Q: Which surface of the acetoin utilization protein AcuB, from Pseudomonadota, does this antibody Fv cover?

Target: MMTVETIMSKSLVIVDVYDSLRKVKRIFDSSGFHHLLVVESGRLFGVISDRDLLKALSPTVGTVSETASDETTLNKRAHLIMTRNPVTLGPGARIYDAIEIFNSHDISCIPVVDDEHKPVGIISWRDILKSL

Starting design: VH: QVQLVQSGAEVKKPGASVKVSCKAFGYNFKYYAIHWVRQAPGQGLEWVGWINPYEGKTNYAQKFQGRVTMTRDTSISTAYMELSRLRSDDTAVYYCARLQPEHGSLDIWGQGTMVTVSS VL: DIQMTQSPSSVSASVGDRVTIACRASESVDNDLNWYQQRPGKAPQLLIYAASNLESGVPSRFSGSGSGTDFTLTINSLQPEDFATYYCQQTANYPFTFGGGTKLEIK

Modelled complex:
């Protein structure tokens, strides 16, 4: 039997709801991850993609043209830009449940959470395609 | 059994270049940036920069901008640091280290590569 | 660049002693502060990440505290293997600077 748990990525990157966008940017800059999970007290609250971060930042952030306004933007909290209440699955969900979600929603990943709503994995179309 | 294994010691003359390798074992190389840190004899640690192995993006400390080039070959899970126009004050042990992105910390270090620059 | 200042630069202590090492940042780094141990002739090893979290396998006699600009590494009941050099490092802004180190020597 093939479940979400068997194909999901267990390599997660997690930040707190109150972490700064500066920390979020450092994570995306220095890793190969394209999504990170936003938690409060270990429970999932949202998702931030690298695209979400790009929309929140001006083109001058991180360049010699960076302004005081750019510094203010980088100090904003992660929860201000995250996708709230993301669609999730349990680790025992069927892979077809994930396919149905991807087909009916405009999203790029589905967090996998345990019975305490704590992240245990993340699944993407790429994970599904590898399993075929 | 996660580890980083670096190339051997190098002796160079001023003006030359050196390229140090760092091979990763036991984890998915493309998900974790490799940072380079150097330590002159009897001195502290100095951050040189990082490479993101997935896209090949880099960030260098200003002190090294224009002299350092970091690259990687994902097919053999190996990162490289090349330092050019060497000076005697570039004599140091050069470490590679993996950044754990969730923690923002260098959790796995290579054994170090001694680079000696002498005339 | 964010300057990281460690104090003291060296300390002599006996097995069983309690030692406190300070690290100060020139501007706030929130909790993006790591501690490393370096034994002579070896690569550094991560002890503490995010100011106060022990890395897996690190003995509970090590603890970290602080936020913002002022941070402390405390070693309770020193053991022979704890005689090493300790470095703080901030990861809030590039370049990710290290403190100057604190050498802990046996008395």
């Amino acid at each position: 039997m093939m479940t979400v748990e068997t194909i999901m990525s267990k390599s997660l990157v997690i930040v707190d709801v109150y972490d700064s966008l500066r920390k979020v940017k450092r994570i995306f800059d220095s890793s190969g991850f394209h999504h990170l999970l936003v938690v409060e007290s270990g429970r999932l609250f949202g998702v931030i993609s690298d695209r979400d971060l790009l929309k929140a930042l001006s083109p001058t952030v991180g360049t010699v043209s960076e302004t005081a306004s750019d510094e203010t933007t980088l100090n904003k909290r992660a929860h201000l830009i995250m996708t709230r209440n993301p669609v999730t699955l349990g680790p025992g969900a069927r892979i077809y449940d994930a396919i149905e979600i991807f087909n009916s929603h405009d999203i790029s990943c589905i967090p996998v959470v345990d019975d305490e709503h704590k992240p245990v994995g993340i699944i993407s179309w790429r994970d599904i395609l590898k399993s075929l | 059994q996660v580890q980083l294994v670096q190339s051997g010691a190098e002796v160079k003359k001023p003006g030359a270049s050196v390229k140090v390798s760092c091979k990763a074992f036991g984890y998915n190389f493309k998900y974790y940036a490799i940072h380079w840190v150097r330590q002159a004899p009897g001195q502290g640690l100095e951050w040189v920069g990082w490479i993101n192995p997935y896209e090949g993006k880099t960030n260098y400390a200003q002190k090294f901008q224009g002299r350092v080039t970091m690259t990687r070959d994902t097919s053999i899970s190996t990162a490289y640091m090349e330092l050019s126009r060497l000076r005697s004050d570039d004599t140091a042990v050069y470490y590679c280290a993996r950044l754990q992105p969730e923690h923002g910390s260098l959790d796995i270090w290579g054994q170090g590569t001694m680079v000696t620059v002498s005339s | 660049d964010i300057q990281m200042t460690q104090s003291p630069s060296s300390v002599s202590a006996s097995v069983g002693d309690r030692v406190t090492i300070a690290c100060r940042a020139s501007e706030s780094v929130d909790n993006d502060l790591n501690w490393y141990q370096q034994r002579p002739g070896k690569a550094p090893q991560l002890l503490i990440y995010a100011a106060s979290n022990l890395e897996s396998g690190v003995p509970s006699r090590f603890s970290g505290s602080g936020s913002g600009t002022d941070f402390t590494l405390t070693i309770n009941s020193l053991q022979p293997e704890d005689f090493a050099t300790y470095y703080c490092q901030q990861t809030a802004n590039y370049p990710f600077t290290f403190g100057g180190g604190t050498k802990l020597e046996i008395k």

A: It covers a helix running through Lys23 to Ser30, the following loop to His34, and a neighboring stretch from Ser11 to Ile14. All structures and outcomes here are predictions, with no binding measurements behind them. Numbering is sequential along each chain; antibody residues are marked VH or VL, and unmarked ones are the target's.

Q: What happens with serine in place of VH Ala33 and arginine in place of VL Tyr94?

A: This candidate ranks worse than the start. VH Ala33 nestles against Ser30, their backbones hydrogen-bonded, while VL Tyr94 grazes the helix. Arginine might repel Arg26, but the candidate cannot be placed reliably.

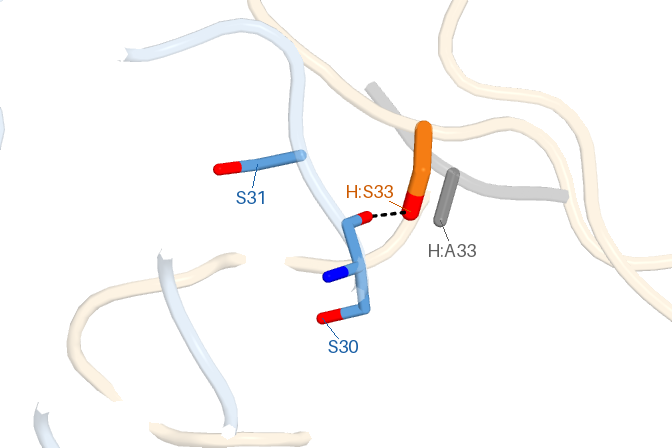
Serine in place of VH Ala33 near Ser30 and Ser31, with the old side chain gray, the new orange and target residues blue. Each close-up shows one of several predicted models, with close polar atoms joined by dashes; a bond that most other predictions lack is treated as absent in the text.

Q: And glutamate in place of VH Tyr54, with alanine in place of VH Glu102?

A: The pair is expected to hurt. VH Tyr54 rests against Gly32 and His34, and VH Glu102 against Ile14. The new geometry is uncertain, though both mutations plausibly remove packing.

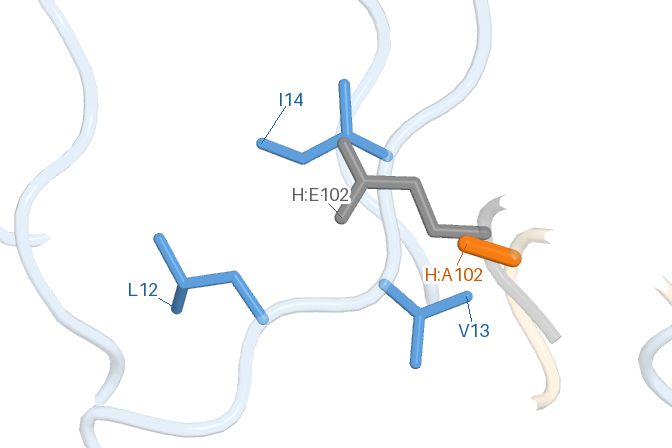
Alanine in place of VH Glu102, beside Leu12, Val13 and Ile14.

Q: What about tyrosine in place of VH Trp50 and glutamine in place of VL Thr91?

A: That ranks worse. VH Trp50 covers Asp29 and Ser30, and VL Thr91's backbone hydrogen-bonds to Arg26. A smaller ring may cover less, but no dependable structure shows it.

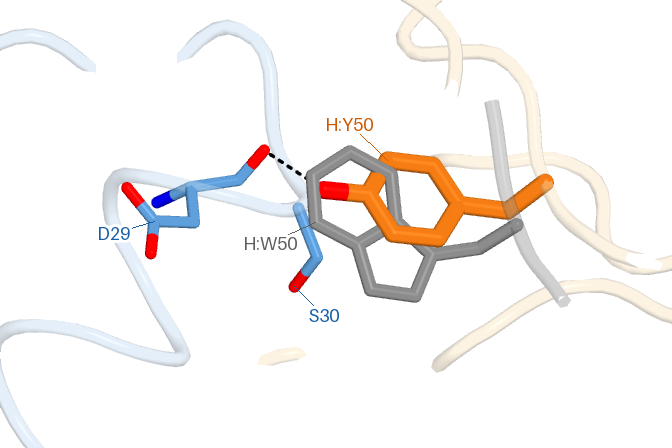
Tyrosine in place of VH Trp50, beside Asp29 and Ser30.

Q: How about threonine in place of VH Lys30, with serine in place of both VH Glu55 and VL Thr91?

A: This ranks far better and becomes the current lead. VH Thr30 forms a backbone hydrogen bond with Gly32, which lysine only brushed, and VH Tyr32 and VH Asn52 settle against Phe33 and Ser30 respectively. VH Ser55 gives up a faint His34 contact. Arg26 loses its hydrogen bond to VL 91, its salt bridge to VL Asp32 and its packing with VL Phe96. A closer fit around the target loop may outweigh those losses.

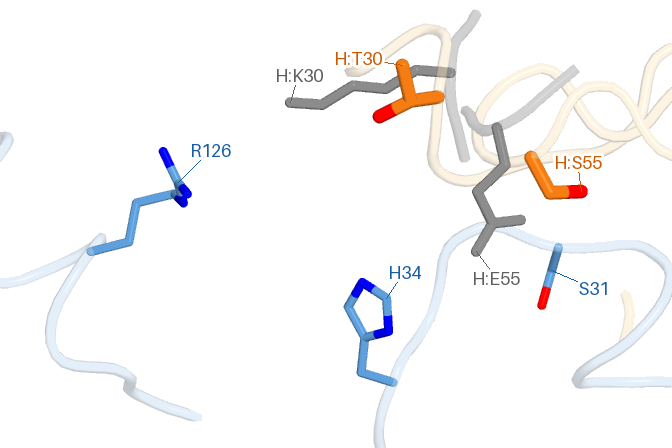
Threonine in place of VH Lys30 and serine in place of VH Glu55, with Ser31, His34 and Arg126.

Q: On that lead, what of alanine in place of VH Tyr32 and methionine in place of VH Trp50?

A: They are expected to hurt badly. VH Tyr32 hydrogen-bonds to Ser11 and leans on Phe33, while VH Trp50 covers Asp29 and Ser30. Losing both rings probably strips away support, and no convincing complex emerges.

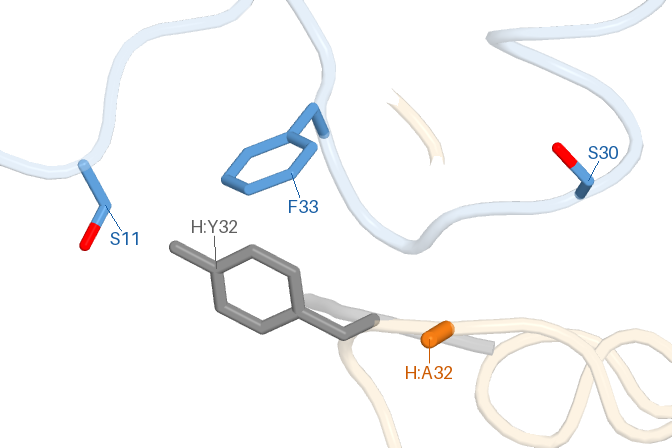
Alanine in place of VH Tyr32, with Ser11, Ser30 and Phe33.

Q: And leucine in place of VL Asp32, with valine in place of VL Tyr94?

A: The candidate ranks far worse. Where the originals skimmed the helix, leucine presses on Arg26 and valine on Asp29 and Ser30. However, the antibody shifts: VH Tyr31 leaves Phe33 for Ser9 and Lys10, and both it and VH Thr30 lose their backbone bonds to Gly32, seemingly a poor trade.

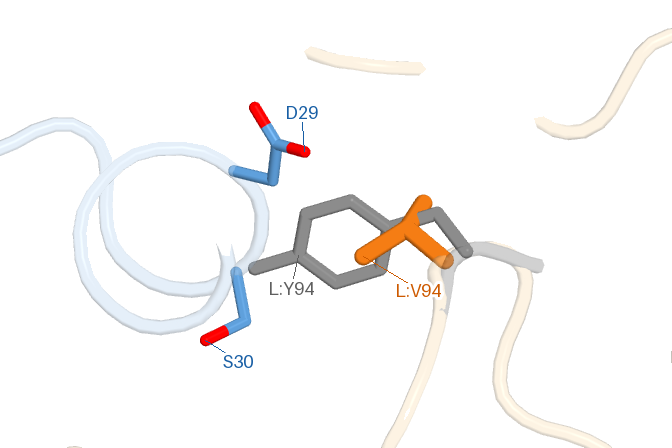
Valine in place of VL Tyr94 near Asp29 and Ser30, with the old binder laid onto the new arrangement.

Q: What about lysine in place of VH Asn52, asparagine in place of VH Lys57 and tyrosine in place of VL Asp32?

A: Together they rank far worse, without a reliable placement. VH Asn52 hydrogen-bonds to the backbone of Asp29 and Ser31, VH Lys57 forms a salt bridge with Asp29 despite nearby Lys25, and VL Asp32 grazes Arg26. Disrupting the bonds around Asp29 is a plausible cause.

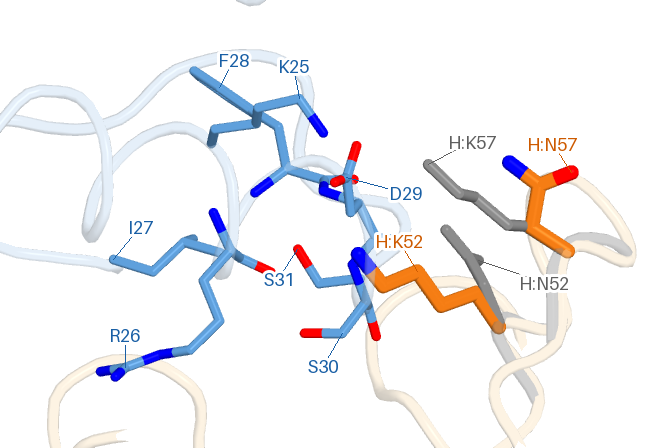
Lysine in place of VH Asn52 and asparagine in place of VH Lys57, overlaid on the earlier complex beside Lys25 through Ser31.

Q: How do leucine in place of VH Tyr31 and tryptophan in place of VH Pro101 fare?

A: They rank far worse. VH Tyr31 contacts Ser11, Gly32 and Phe33, and VH Pro101 fits against Val13 and Ile27. Tryptophan may be too bulky there, though the new contacts are unresolved.

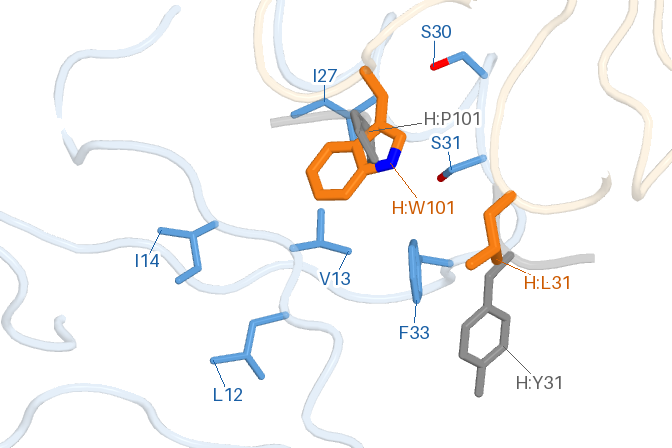
Tryptophan in place of VH Pro101 and leucine in place of VH Tyr31, with Val13, Ile27 and Phe33.

Q: And arginine in place of VH Tyr31, tryptophan in place of VH Tyr32 and aspartate in place of VH Glu102?

A: The ranking hardly moves, so the current lead stays. Arginine keeps the Gly32 and Phe33 contacts and bonds to Ser9, while tryptophan still meets Ser11 and Phe33. Aspartate retains Ile14 packing and the Lys23 bond, but loses Val13 and the bond to Ile14's backbone. VL Asp32 gains a salt bridge to Lys23 as VH Thr30 loses its Gly32 bond, so gains and losses appear to cancel.

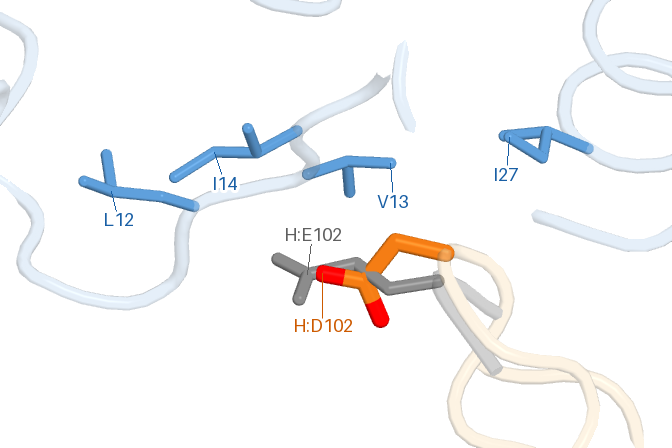
Aspartate in place of VH Glu102, with Val13, Ile14 and Ile27.

Q: What of arginine in place of VH Trp50 and glutamate in place of VL Tyr94?

A: These are expected to hurt greatly. Arginine swaps the ring's packing over Asp29 and Ser30 for a hydrogen bond to Asp29's backbone, and glutamate stays peripheral, like the tyrosine. VH Lys57 loses its Asp29 salt bridge. VL Asp32 regains one with Arg26, apparently too little compensation.

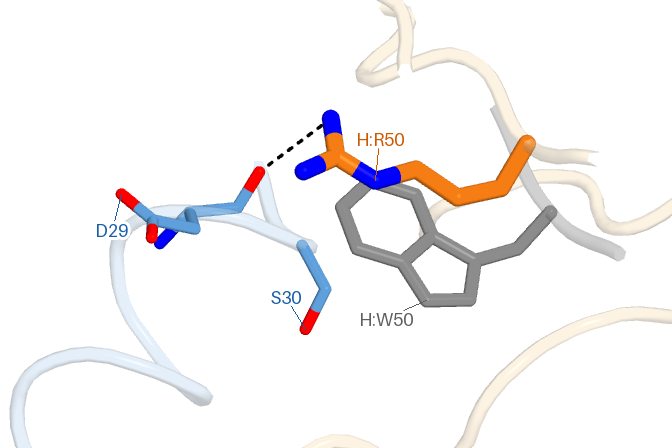
Arginine in place of VH Trp50, beside Asp29 and Ser30.

Q: How about asparagine in place of VH Pro101 and glutamine in place of VL Ser91?

A: That ranks far worse, with no trustworthy structure. Polar asparagine probably suits Val13 and Ile27 less than proline does, and glutamine may crowd Arg26, which serine only brushes.

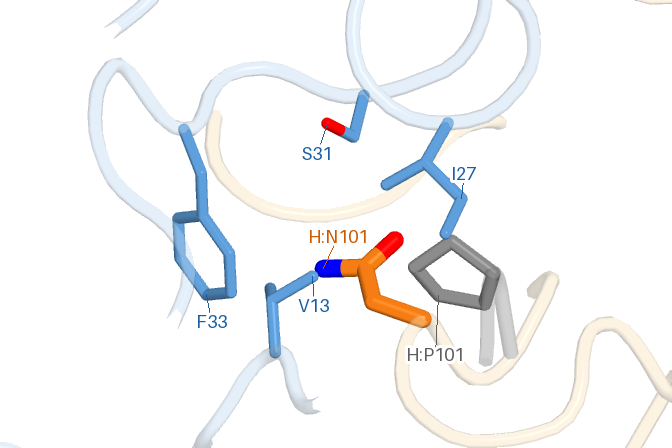
Asparagine in place of VH Pro101, among Val13, Ile27, Ser31 and Phe33.

Q: And leucine in place of VH Tyr31, with threonine in place of VL Ser91?

A: This ranks better, and both mutations carry forward. Leucine gives up Ser11 but keeps the Gly32 backbone bond and lies against Gly32 and Phe33. VL Thr91 restores the backbone bond to Arg26, and VL Phe96 meets that arginine again. This suggests that tryptophan at VH 101 was the liability in the earlier candidate with this leucine.

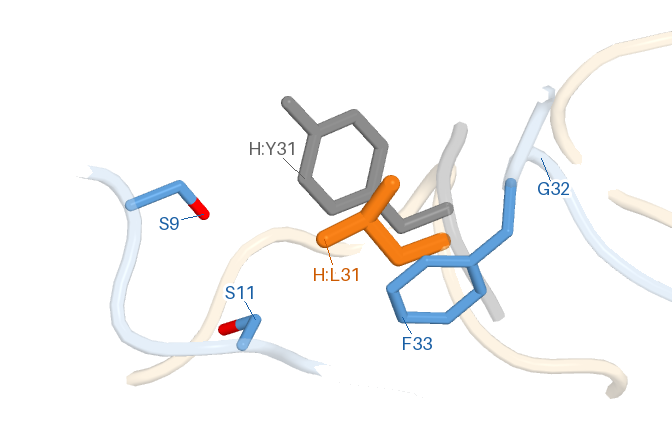
Leucine in place of VH Tyr31, with Ser9, Ser11, Gly32 and Phe33.

Q: What about glutamate in place of VH Tyr32, phenylalanine in place of VH Glu102 and tryptophan in place of VL Thr91?

A: Against the current lead, they rank far worse. They endanger VH Tyr32's contact with Phe33, VH Glu102's hydrogen bonds with Ile14 and Lys23, and VL Thr91's with Arg26. The model is too uncertain to show which matters most.

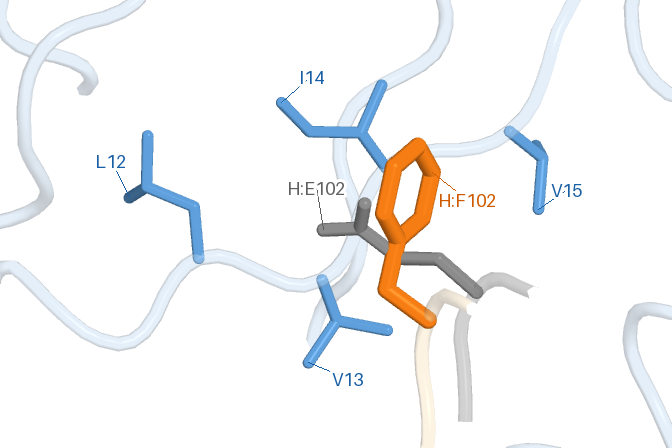
Phenylalanine in place of VH Glu102, beside Leu12 through Val15.

Q: And tyrosine in place of both VH Leu31 and VH Asn52?

A: That is expected to hurt considerably, and placement is unreliable. Earlier leads accommodate VH Tyr31 beside Gly32 and Phe33, so suspicion falls mainly on VH 52, where a ring could hardly reproduce asparagine's bonds to Asp29 and Ser31.

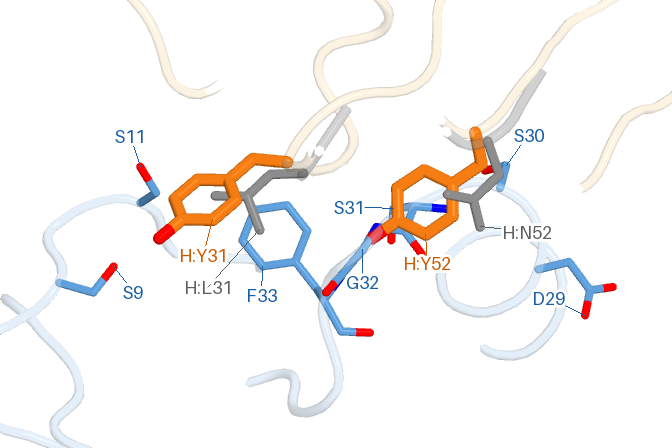
Tyrosine in place of VH Asn52 and VH Leu31, overlaid on the earlier complex near Ser11 and Asp29 through Phe33.

Q: How do asparagine in place of VH Leu99 and phenylalanine in place of VH Gly104 fare?

A: They are expected to help, and both are kept. Phenylalanine lies against Arg26 and Ser30, where glycine had no consistent contact, while asparagine, like leucine, merely grazes Ser30. VH Lys57 adds packing against Asp29, and VL Tyr94 loses packing against Arg26. The new ring is the likelier contributor, though no candidate isolates it.

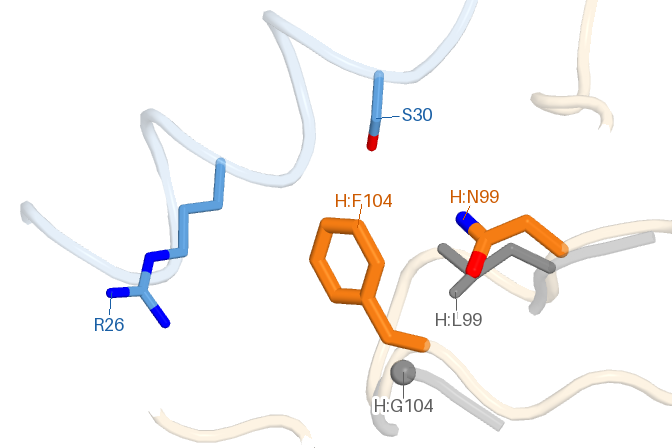
Phenylalanine in place of VH Gly104 and asparagine in place of VH Leu99, beside Arg26 and Ser30.

Q: Which design ranks best overall?

A: That last candidate, which ranks far better than the start and has a confidently predicted interface. It carries Thr30, Leu31, Ser55, Asn99 and Phe104 in VH, with the starting VL.

Final design: VH: QVQLVQSGAEVKKPGASVKVSCKAFGYNFTLYAIHWVRQAPGQGLEWVGWINPYSGKTNYAQKFQGRVTMTRDTSISTAYMELSRLRSDDTAVYYCARNQPEHFSLDIWGQGTMVTVSS VL: DIQMTQSPSSVSASVGDRVTIACRASESVDNDLNWYQQRPGKAPQLLIYAASNLESGVPSRFSGSGSGTDFTLTINSLQPEDFATYYCQQTANYPFTFGGGTKLEIK

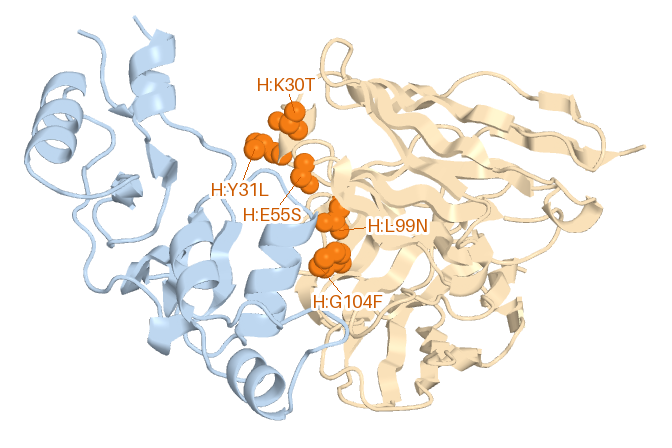
The final complex, target pale blue and binder pale orange, with side chains that differ from the start as orange spheres.

Q: What does this target want from a binder?

A: The predictions favor backbone hydrogen bonds from VH Thr30 and VH Leu31 to Gly32, and from a small VH Ala33 to Ser30. They favor aromatic rings at VH 32, 50, 54 and 104 over the helix and following loop, and compact VH Pro101 against Val13 and Ile27. Polar anchors complete the fit: VH Asn52 and VH Lys57 at Asp29, an acidic VH 102 at Ile14, and the backbone of VL Ala92 at Arg26.

Because mutations come in groups, the warnings are inferences: avoid replacing VH Trp50, enlarging VH Asn52 or VL Thr91, removing the ring at VH 32, making VH 101 bulky or polar, or gaining VL contacts at the expense of the Gly32 backbone bonds.